Designing an antibody Fv against a bacterial SpoVG family protein

The target is a bacterial SpoVG family protein, with the sequence: MDSMTLNIPISDVKVRLVNNGTDALVAWASCVVSGAIKLDNIAIRRGQDGSLFLTYPNKRIEPTGRTHSYFHPISSEAAEAVQNAILTQLAALARAAQAQEDRVS

The starting Fv, numbered sequentially along each chain, is: VH: QVQLKQSGAELVRPGASVKLSCKASGYTFTKHYMNWLKKRPGQGLEWIARIDPEDGETYYNENFKDKATLTAEKSSSNVYMQLSSLTSEDSAVYFCARGLPKDGLYPFIALLVWGTGTTVTVSS VL: DIVMTQSQKFMSTSGGDRVSITCKTSQNVKFLVAWFQQKPGQSPKLLIYSASNRDTGVSDRFTGSGSGTEFIFTISYAQSEDLADYFCHQNHALPYTFGAGTKLELK

Co-folded model of the target and the binder:
């Protein structure tokens, strides 16, 4: 019995930094899954320990106050693929911002 | 251009102290932490400590807290590391490296710009 | 402290071959691993950051991959200018730690 590693191509990653936002909200992101499905309005947030994580668009369900995601990864492999693609793009933006700062200094 | 220029090689006796310098240029000195690292032949790099050049606040690797003391001089854009009570184990090349921006985006590259290195030789 | 382990101390190349170096970490460092090249008498040069991002001006012959606790650095067509020491670094937690390095040698 063979098992297969699921490959989940993520493409067209876009990250938009939040200007003068809260420390907890860093950026908004979008990406395309398998060349076919666009995921949009993904938030990049910073936790109190400084770590970065994604939150997916959701609504609050009354009266319980629980949240319902409009979409989200349903496996750890999919969650990691989306997170790695988006955070890799944020890292590239951070590198570019540092290069721009150094050029004008 | 961003540059970190380090002081010249040191030949020192056991038990002495030495003060190494790292001159930063080409960027706003107080916007980034400054790190010091040790490299001995055949061994991996060891991170010694970092300093916030704005207020002098430091954070040391536990293994170096009794060996190294970092200071910064804003007026000259210099960071210094004093190594005390030198032994042969302190013979190494020491690097300064510009660290994370203090107020930037979530930082992903901790050690982008490196100094030229200073060789310290402790001989009896 | 997070231990960074490079199991190969030396690797040999006759040129034009593929070289892969593995770095294993004692704790999950997410994707916060960098790869450096260091030639004798020189400062380390950043090649790869955040596991897979090439720094500006770095040849696409150099690639990085992995997350969590296992990371792989690959030179697709090793050339004489690539003879150097290569080591991984984590910036997930202080103290920063480094692999002991892998020296790429000719034959």
């Amino acid at each position: 019995m063979d098992s297969m590693t699921l490959n989940i191509p993520i493409s067209d990653v876009k990250v938009r930094l939040v200007n003068n936002g809260t420390d907890a909200l860093v950026a908004w992101a979008s990406c395309v899954v398998s060349g076919a499905i666009k995921l949009d309005n993904i938030a990049i947030r910073r936790g109190q320990d400084g770590s970065l994580f994604l939150t997916y668009p959701n609504k609050r369900i009354e009266p319980t106050g629980r949240t319902h995601s409009y979409f989200h990864p349903i496996s750890s492999e999919a969650a990691e693929a989306v997170q790695n693609a988006i955070l890799t793009q944020l890292a590239a933006l951070a590198r570019a911002a540092q290069a721009q700062e150094d050029r004008v200094s | 251009q961003v540059q970190l220029k380090q002081s010249g090689a040191e030949l020192v006796r056991p038990g002495a102290s030495v003060k190494l310098s790292c001159k930063a240029s080409g960027y706003t000195f107080t916007k980034h932490y400054m790190n010091w690292l040790k490299k001995r032949p055949g061994q991996g790099l060891e991170w010694i400590a970092r300093i916030d050049p704005e207020d002098g606040e430091t954070y040391y690797n536990e293994n170096f807290k009794d060996k190294a003391t970092l200071t910064a001089e804003k007026s000259s854009s210099n960071v210094y590391m004093q190594l005390s009570s030198l032994t042969s184990e302190d013979s190494a090349v020491y690097f300064c490296a510009r660290g994370l921006p203090k107020d930037g985006l979530y930082p992903f590259i901790a050690l982008l710009v490196w100094g030229t290195g200073t060789t310290v030789t402790v001989s009896s | 402290d997070i231990v960074m382990t490079q199991s190969q101390k030396f690797m040999s190349t006759s040129g034009g071959d593929r070289v892969s170096i593995t770095c294993k970490t004692s704790q999950n460092v997410k994707f916060l691993v960098a790869w450096f090249q260091q030639k004798p008498g020189q400062s380390p040069k950043l090649l790869i950051y955040s596991a897979s991002n090439r720094d500006t001006g770095v040849s696409d012959r150099f690639t990085g991959s992995g997350s969590g606790t296992e990371f792989i650095f690959t030179i697709s067509y090793a050339q004489s200018e690539d003879l150097a020491d290569y080591f991984c670094h984590q910036n997930h937690a202080l103290p920063y730690t480094f692999g002991a390095g892998t020296k790429l040698e000719l034959k």

Every structure here, and every conclusion about binding, comes from computational prediction and not from measurement.

Round 1 makes L:S50→P in CDR-L2, and the variant is predicted to bind far worse than its parent, the best design so far. (H: and L: mark the binder's heavy and light chains; target residues have no prefix.) The serine only grazes A91, yet with proline the model cannot place the Fv reliably. So small a contact hardly explains this, and proline's rigid backbone may instead distort the loop.

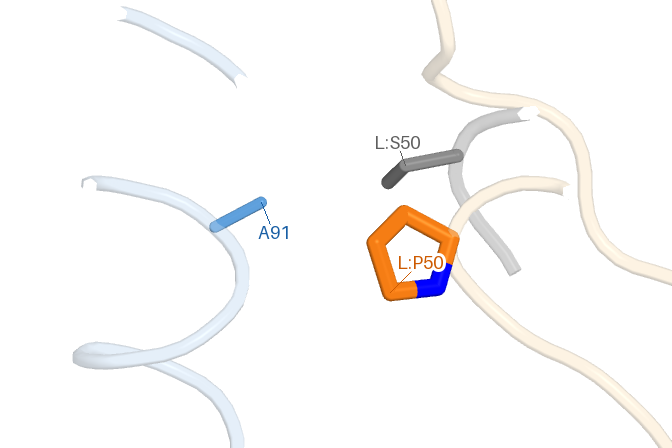
L:S50→P beside target A91, with the old side chain in gray, the new one in orange and target residues in blue. Each close-up shows one of several predicted models, with close polar atoms joined by dashes; the description keeps to bonds found in a majority of the models.

Round 2 combines H:Y106→S/H:F108→S/L:D55→W and underperforms badly in silico. In the parent's CDR-H3, H:Y106 lies against G50, while H:F108 bridges strand residue L52 and helix residues L90, A91 and A94. In CDR-L2, L:D55 forms a salt bridge with R95. The variant gives up both rings and the charge and has no dependable binding mode, so the damage cannot be assigned to any one mutation.

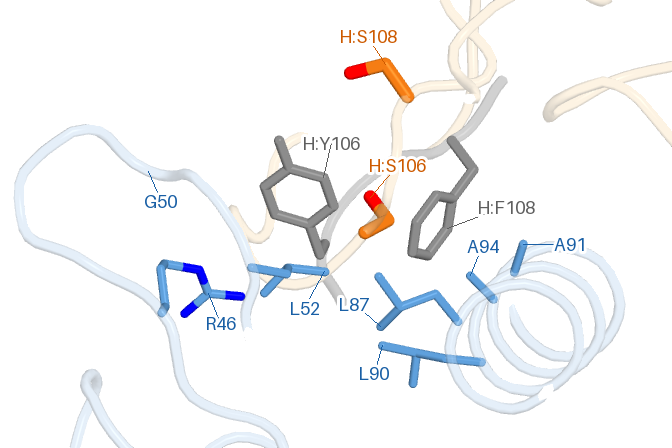
H:Y106→S/H:F108→S, with the variant laid onto the parent's pose, near target G50, L52, L90, A91 and A94.

In round 3, H:F108→K/L:Y49→F/L:S52→G leaves predicted binding about the same, and the parent stays. The lysine has none of the phenylalanine's lasting contacts, and the glycine loses a faint touch on T88. Framework residue L:F49 keeps the tyrosine's contacts with A91 and R95 and adds A92. Elsewhere, H:L100 meets A94 and Q98 and the H:G26 backbone hydrogen-bonds to S105, while H:R98 loses its hydrogen bond to Q98. Gains and losses may simply cancel.

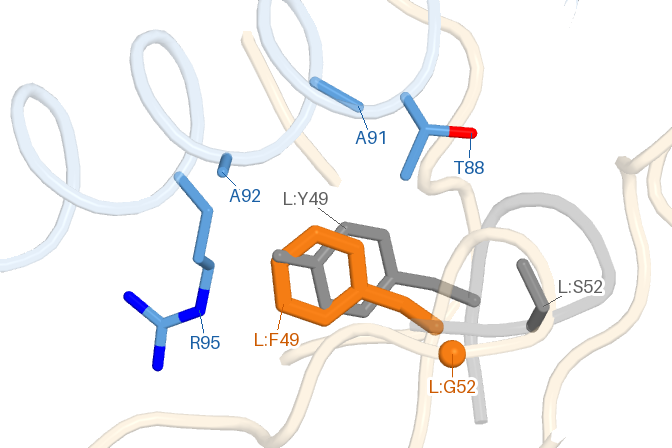
L:Y49→F/L:S52→G near target T88, A91, A92 and R95.

Round 4 tests L:D55→L alone, which is predicted to be very harmful. Leucine is close to aspartate in size but has no charge to pair with R95, and the model no longer settles on a complex. This suggests that the salt bridge anchors the Fv, and that the change at this position could have been enough to sink round 2.

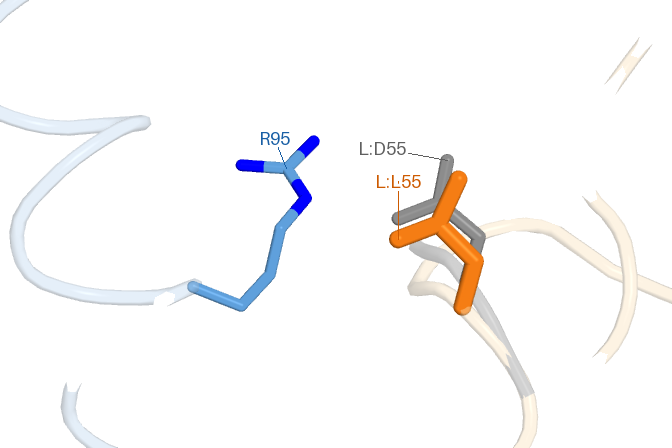
L:D55→L next to target R95.

With H:Y106→K in round 5, the model sees no real change in binding, and the mutation is not kept. The tyrosine's contact with G50 goes, and the lysine finds no lasting partner. L:N28 gains a hydrogen bond to E80 as H:R98 loses its bond to Q98. In this parent, the ring at H:106 appears dispensable.

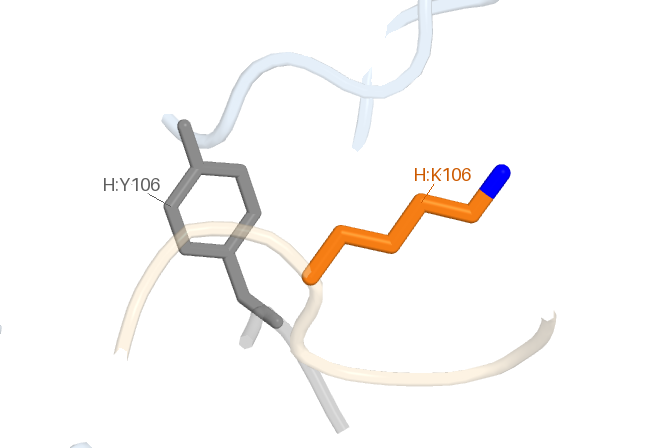
H:Y106→K, with the parent laid onto the new pose and no target residue close enough to draw.

Round 6 brings H:Y27→F/L:Y49→S/L:N53→Y, which performs on a par with the parent in silico and is set aside. In CDR-H1, either ring at H:27 only skims D102 and S105. The serine at L:49 gives up A91 and R95, while L:Y53 trades a hydrogen bond to the T88 backbone for packing against T88 and A92. CDR-H3 also shifts: H:L100 gains R95 and Q98, H:Y106 gains A91, and H:F108 loses L90 and A91. The new contacts along the helix may offset those lost.

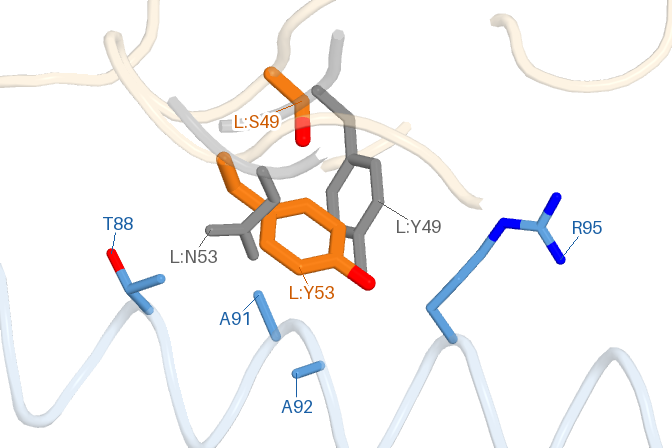
L:Y49→S/L:N53→Y near target T88, A91, A92 and R95.

H:G26→K, in round 7, is predicted to be harmless but no help, so the parent stands. Glycine and lysine alike make only glancing contact with D102 and S105, although H:L112 picks up Q98. The new positive charge forms no salt bridge with D102, which fits a position at the rim of the interface.

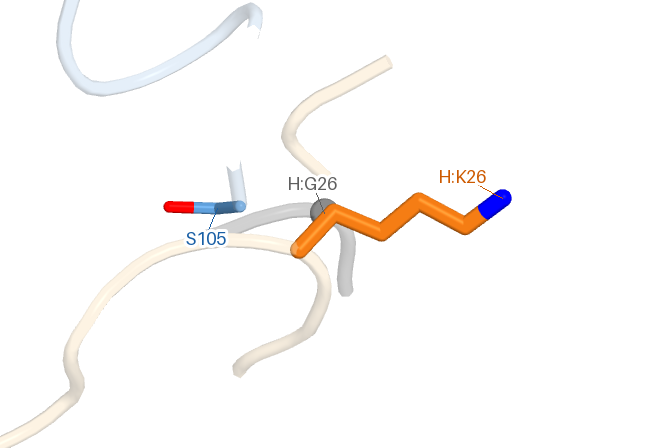
H:G26→K near target S105.

Round 8 tries H:L105→I/H:F108→T/L:S52→N, and the variant is about as likely to bind as the parent, by the model. The isoleucine keeps the leucine's contacts with L17 and A94, adds L90 and makes a backbone hydrogen bond to R46. The threonine retains only a brush with A91, and L:52 stays marginal at T88. H:Y106 gains L87 and A91, and H:L100 gains Q98. Neighbors may be covering for the missing ring at H:108, but the set is not carried forward.

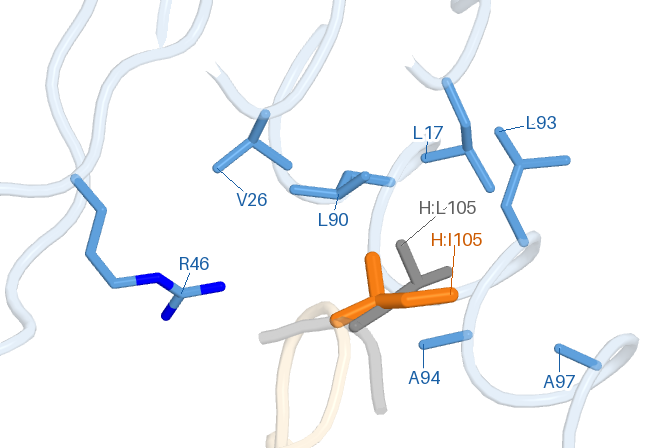
H:L105→I among target L17, V26, R46, L90, L93 and A94.

Round 9 makes L:D55→G, which is predicted to bind much worse. Glycine offers R95 no side chain at all, and no trustworthy complex emerges. Since a tiny residue fares as leucine does, the missing carboxylate is a likelier cause than crowding.

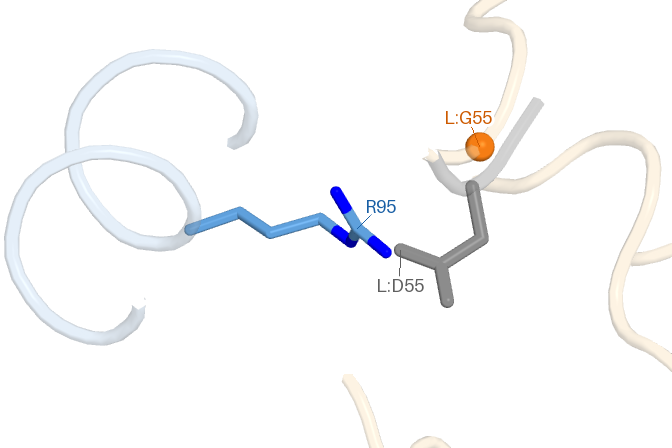
L:D55→G next to target R95.

In round 10, H:Y106→F makes no appreciable difference in silico and is not adopted. Without its hydroxyl, the ring leaves G50 for L17, V26, L90 and A94, a hydrophobic patch where strand meets helix. That environment suits phenylalanine, so the contacts alone do not explain the flat result.

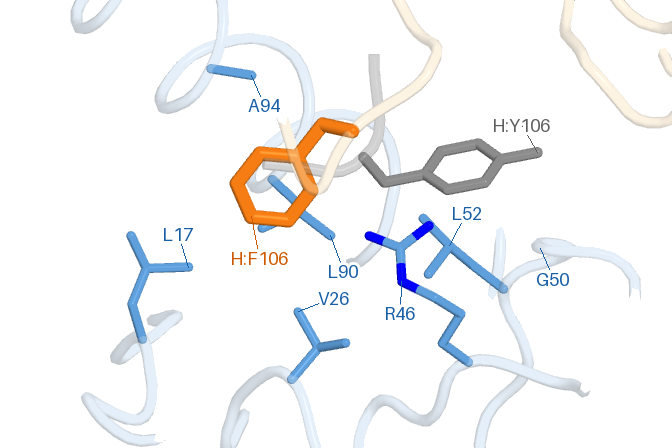
H:Y106→F near target L17, V26, G50, L90 and A94.

Round 11, H:L105→M, is predicted to be neutral, and the leucine stays. Leucine rests against L17 and A94, whereas the more flexible methionine holds no consistent contact. The leucine therefore seems to contribute little that the rest of the interface cannot supply.

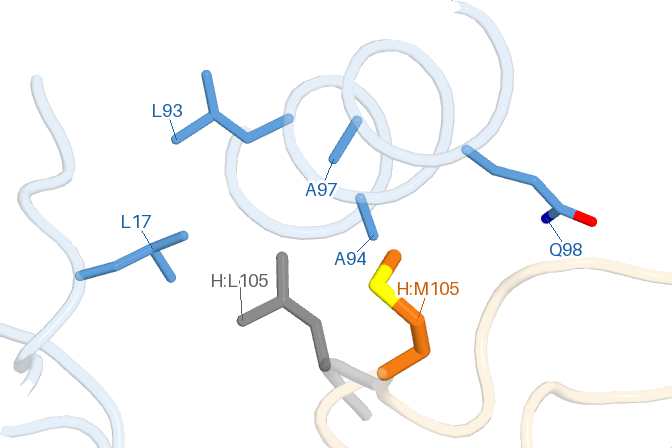
H:L105→M near target L17, L93, A94, A97 and Q98.

Round 12 substitutes L:D55→H, and the design is far less likely to bind, by the model. Histidine is polar and can form hydrogen bonds, but it cannot give R95 a negative partner, and the docking again becomes unreliable. Polarity alone does not appear to replace the salt bridge.

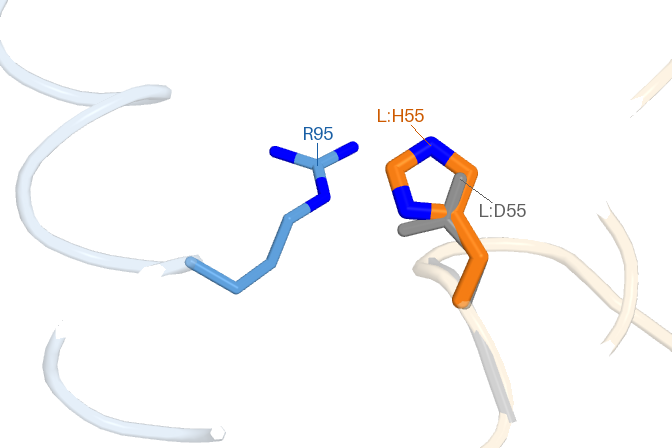
L:D55→H, with the variant laid onto the parent's pose, next to target R95.

H:F108→V, in round 13, underperforms in silico. Valine keeps A91 but loses L52, L90 and A94, and H:R98 loses its hydrogen bond to Q98. The short, branched side chain probably cannot span the gap from helix to strand. Lysine and threonine were tolerated here, but both came with other mutations that may have masked a cost.

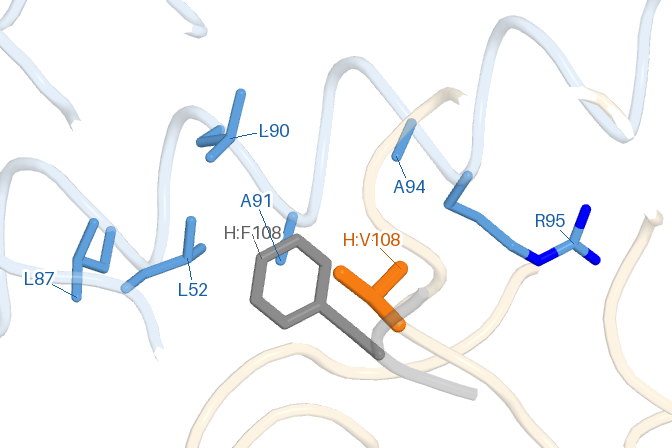
H:F108→V near target L52, L90, A91 and A94.

Round 14 makes H:L105→F, which is predicted to bind better and becomes the new parent. The ring keeps L17 and A94 and extends to V26 and L90. H:L100 gains Q98 and L:Y49 gains A92, while the hydrogen bond from H:R98 to Q98 is lost. A broad, rigid side chain plausibly fills the hydrophobic patch better than leucine or methionine. Phenylalanine at H:106 reached the same residues without benefit, so the position that supplies the ring seems to matter.

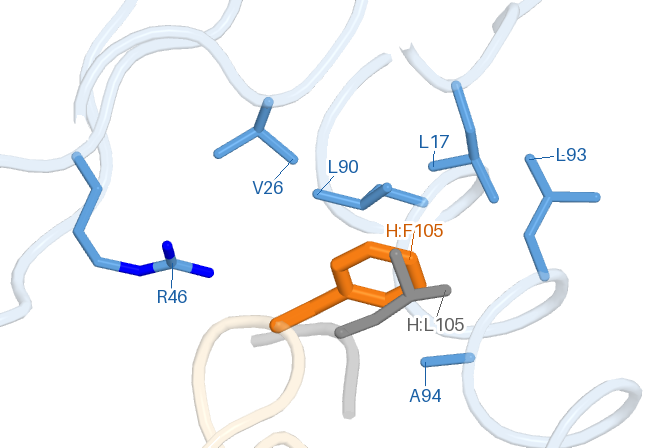
H:L105→F among target L17, V26, L90, L93 and A94.

In round 15, H:G26→Y/H:F105→I/H:Y106→D underperforms the new parent by a wide margin in silico. The tyrosine at H:26 stays peripheral, and the isoleucine touches the same residues as the phenylalanine. H:Y106, which in this parent lies against S51 and L52, becomes an aspartate that scarcely reaches A94. H:P107 gains A94 and R95, but H:L100 and H:P101 lose Q98 and H:F108 loses L90. A carboxylate beside a hydrophobic surface is a plausible cause, though no variant separates it from the other mutations.

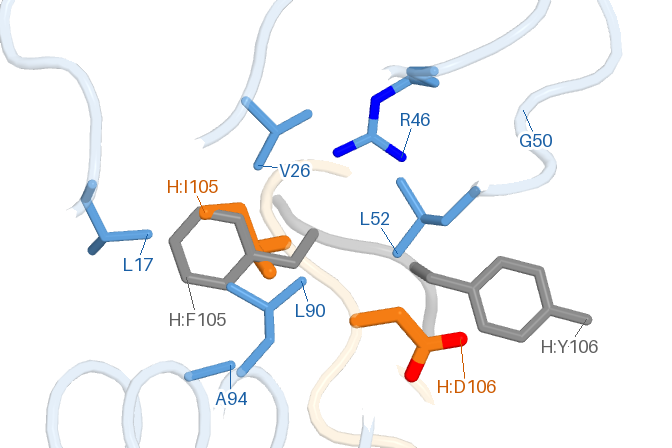
H:F105→I/H:Y106→D near target L17, V26, L52, L90 and A94.

Round 16 changes L:F31→L in CDR-L1, which is predicted to be helpful and is carried forward. The phenylalanine contacts N84, L87 and T88, and the leucine keeps only N84. H:Y106 moves from L52 to A94 and A97, and H:L100 and H:P101 lose Q98. These contacts give no clear reason for the gain, though a smaller side chain might let the Fv sit more comfortably on the helix.

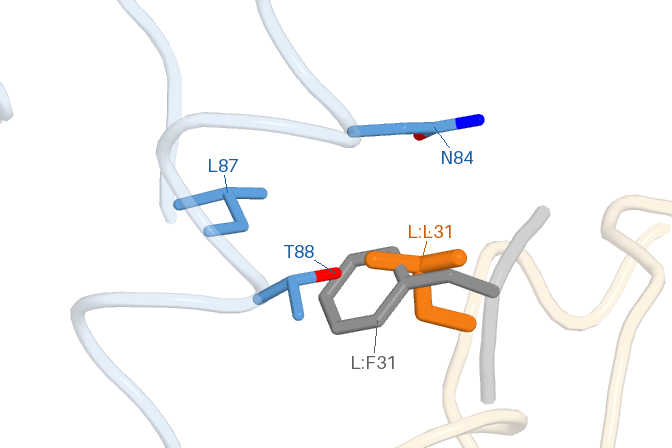
L:F31→L beside target N84, L87 and T88.

With H:F108→I in round 17, the design is predicted to bind worse, and the parent is retained. The ring reaches L52, L90 and A91, whereas isoleucine touches only the helix, at A91, A94 and R95. L:L31 gains L87, but H:Y106 loses A94 and A97. As with valine, hydrophobicity without the reach to L52 seems insufficient.

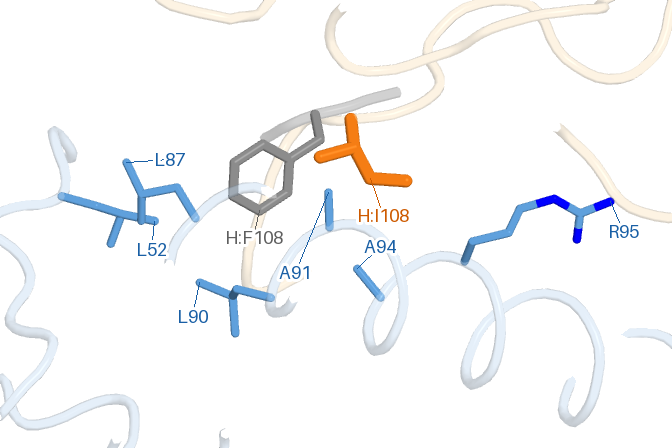
H:F108→I near target L52, L90, A91, A94 and R95.

Round 18 combines H:P101→S/H:F108→W/L:K30→G, which outperforms the parent in silico and replaces it. In CDR-H3, the proline barely meets Q98, while the serine hydrogen-bonds to it through the backbone. The tryptophan keeps L52 but releases L90 and A91, and the glycine in CDR-L1 drops a faint contact with S51. H:L100 gains A94 and Q98, H:F105 gains L93, and H:Y106 loses A97. Removing proline frees a backbone amide and may help the loop settle, but none of the mutations can be credited individually.

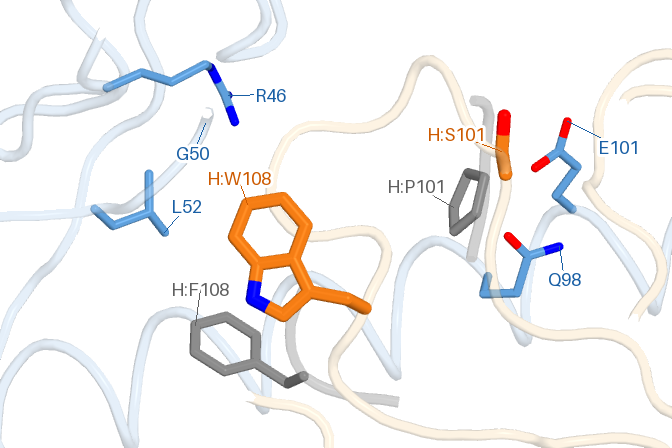
H:P101→S/H:F108→W, with the parent laid onto the new pose, near target R46, G50, L52, Q98 and E101.

The best design overall is the round 18 variant, which carries H:P101→S/H:L105→F/H:F108→W/L:K30→G/L:F31→L. It is predicted to bind far better than the starting Fv, and the model is confident in its interface. Its sequence is: VH: QVQLKQSGAELVRPGASVKLSCKASGYTFTKHYMNWLKKRPGQGLEWIARIDPEDGETYYNENFKDKATLTAEKSSSNVYMQLSSLTSEDSAVYFCARGLSKDGFYPWIALLVWGTGTTVTVSS VL: DIVMTQSQKFMSTSGGDRVSITCKTSQNVGLLVAWFQQKPGQSPKLLIYSASNRDTGVSDRFTGSGSGTEFIFTISYAQSEDLADYFCHQNHALPYTFGAGTKLELK

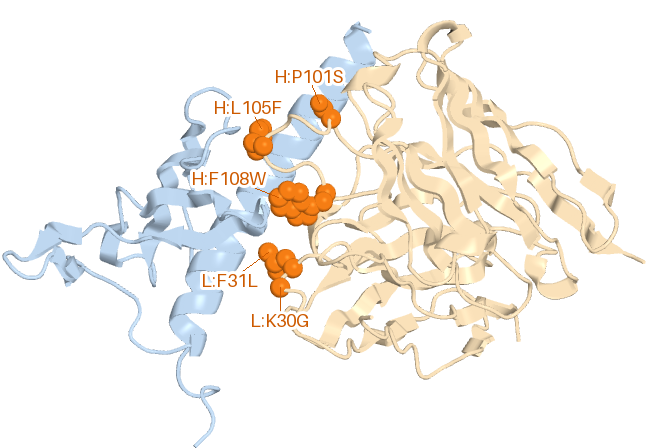
The whole final complex, with the target in pale blue, the binder in pale orange and side chains that differ from the start as orange spheres.

The predictions favor a binder that follows the target's helix from N84 to D102 and presses CDR-H3 into the hydrophobic surface between that helix and the neighboring strands. The clearest preference is for aspartate at L:55, opposite R95. In the final model, R95 is also flanked by L:Y49, H:I109 and H:L112. Farther along the helix, H:K31 and H:R98 form salt bridges with E101 and D102, although neither was varied.

In CDR-H3, the model favors phenylalanine at H:105, where it finally contacts L17, G21, L90, L93 and A94 and makes a backbone hydrogen bond to R46. It also prefers a large aromatic at H:108 that reaches L52. H:Y106 ends up against L52, L90 and A91, though it proved replaceable in the starting design. H:L100 and the H:S101 backbone engage Q98. On the light chain, leucine is preferred to phenylalanine at L:31, where it lies against N84, L87 and T88 in the final model.

The predictions argue against removing the negative charge at L:55, putting proline at L:50, or shrinking H:108 to valine or isoleucine. Aspartate at H:106 is suspect, but it was tried only in combination. Changes at the rim, such as those at H:26, H:27 and L:52, show no sign of a predicted benefit.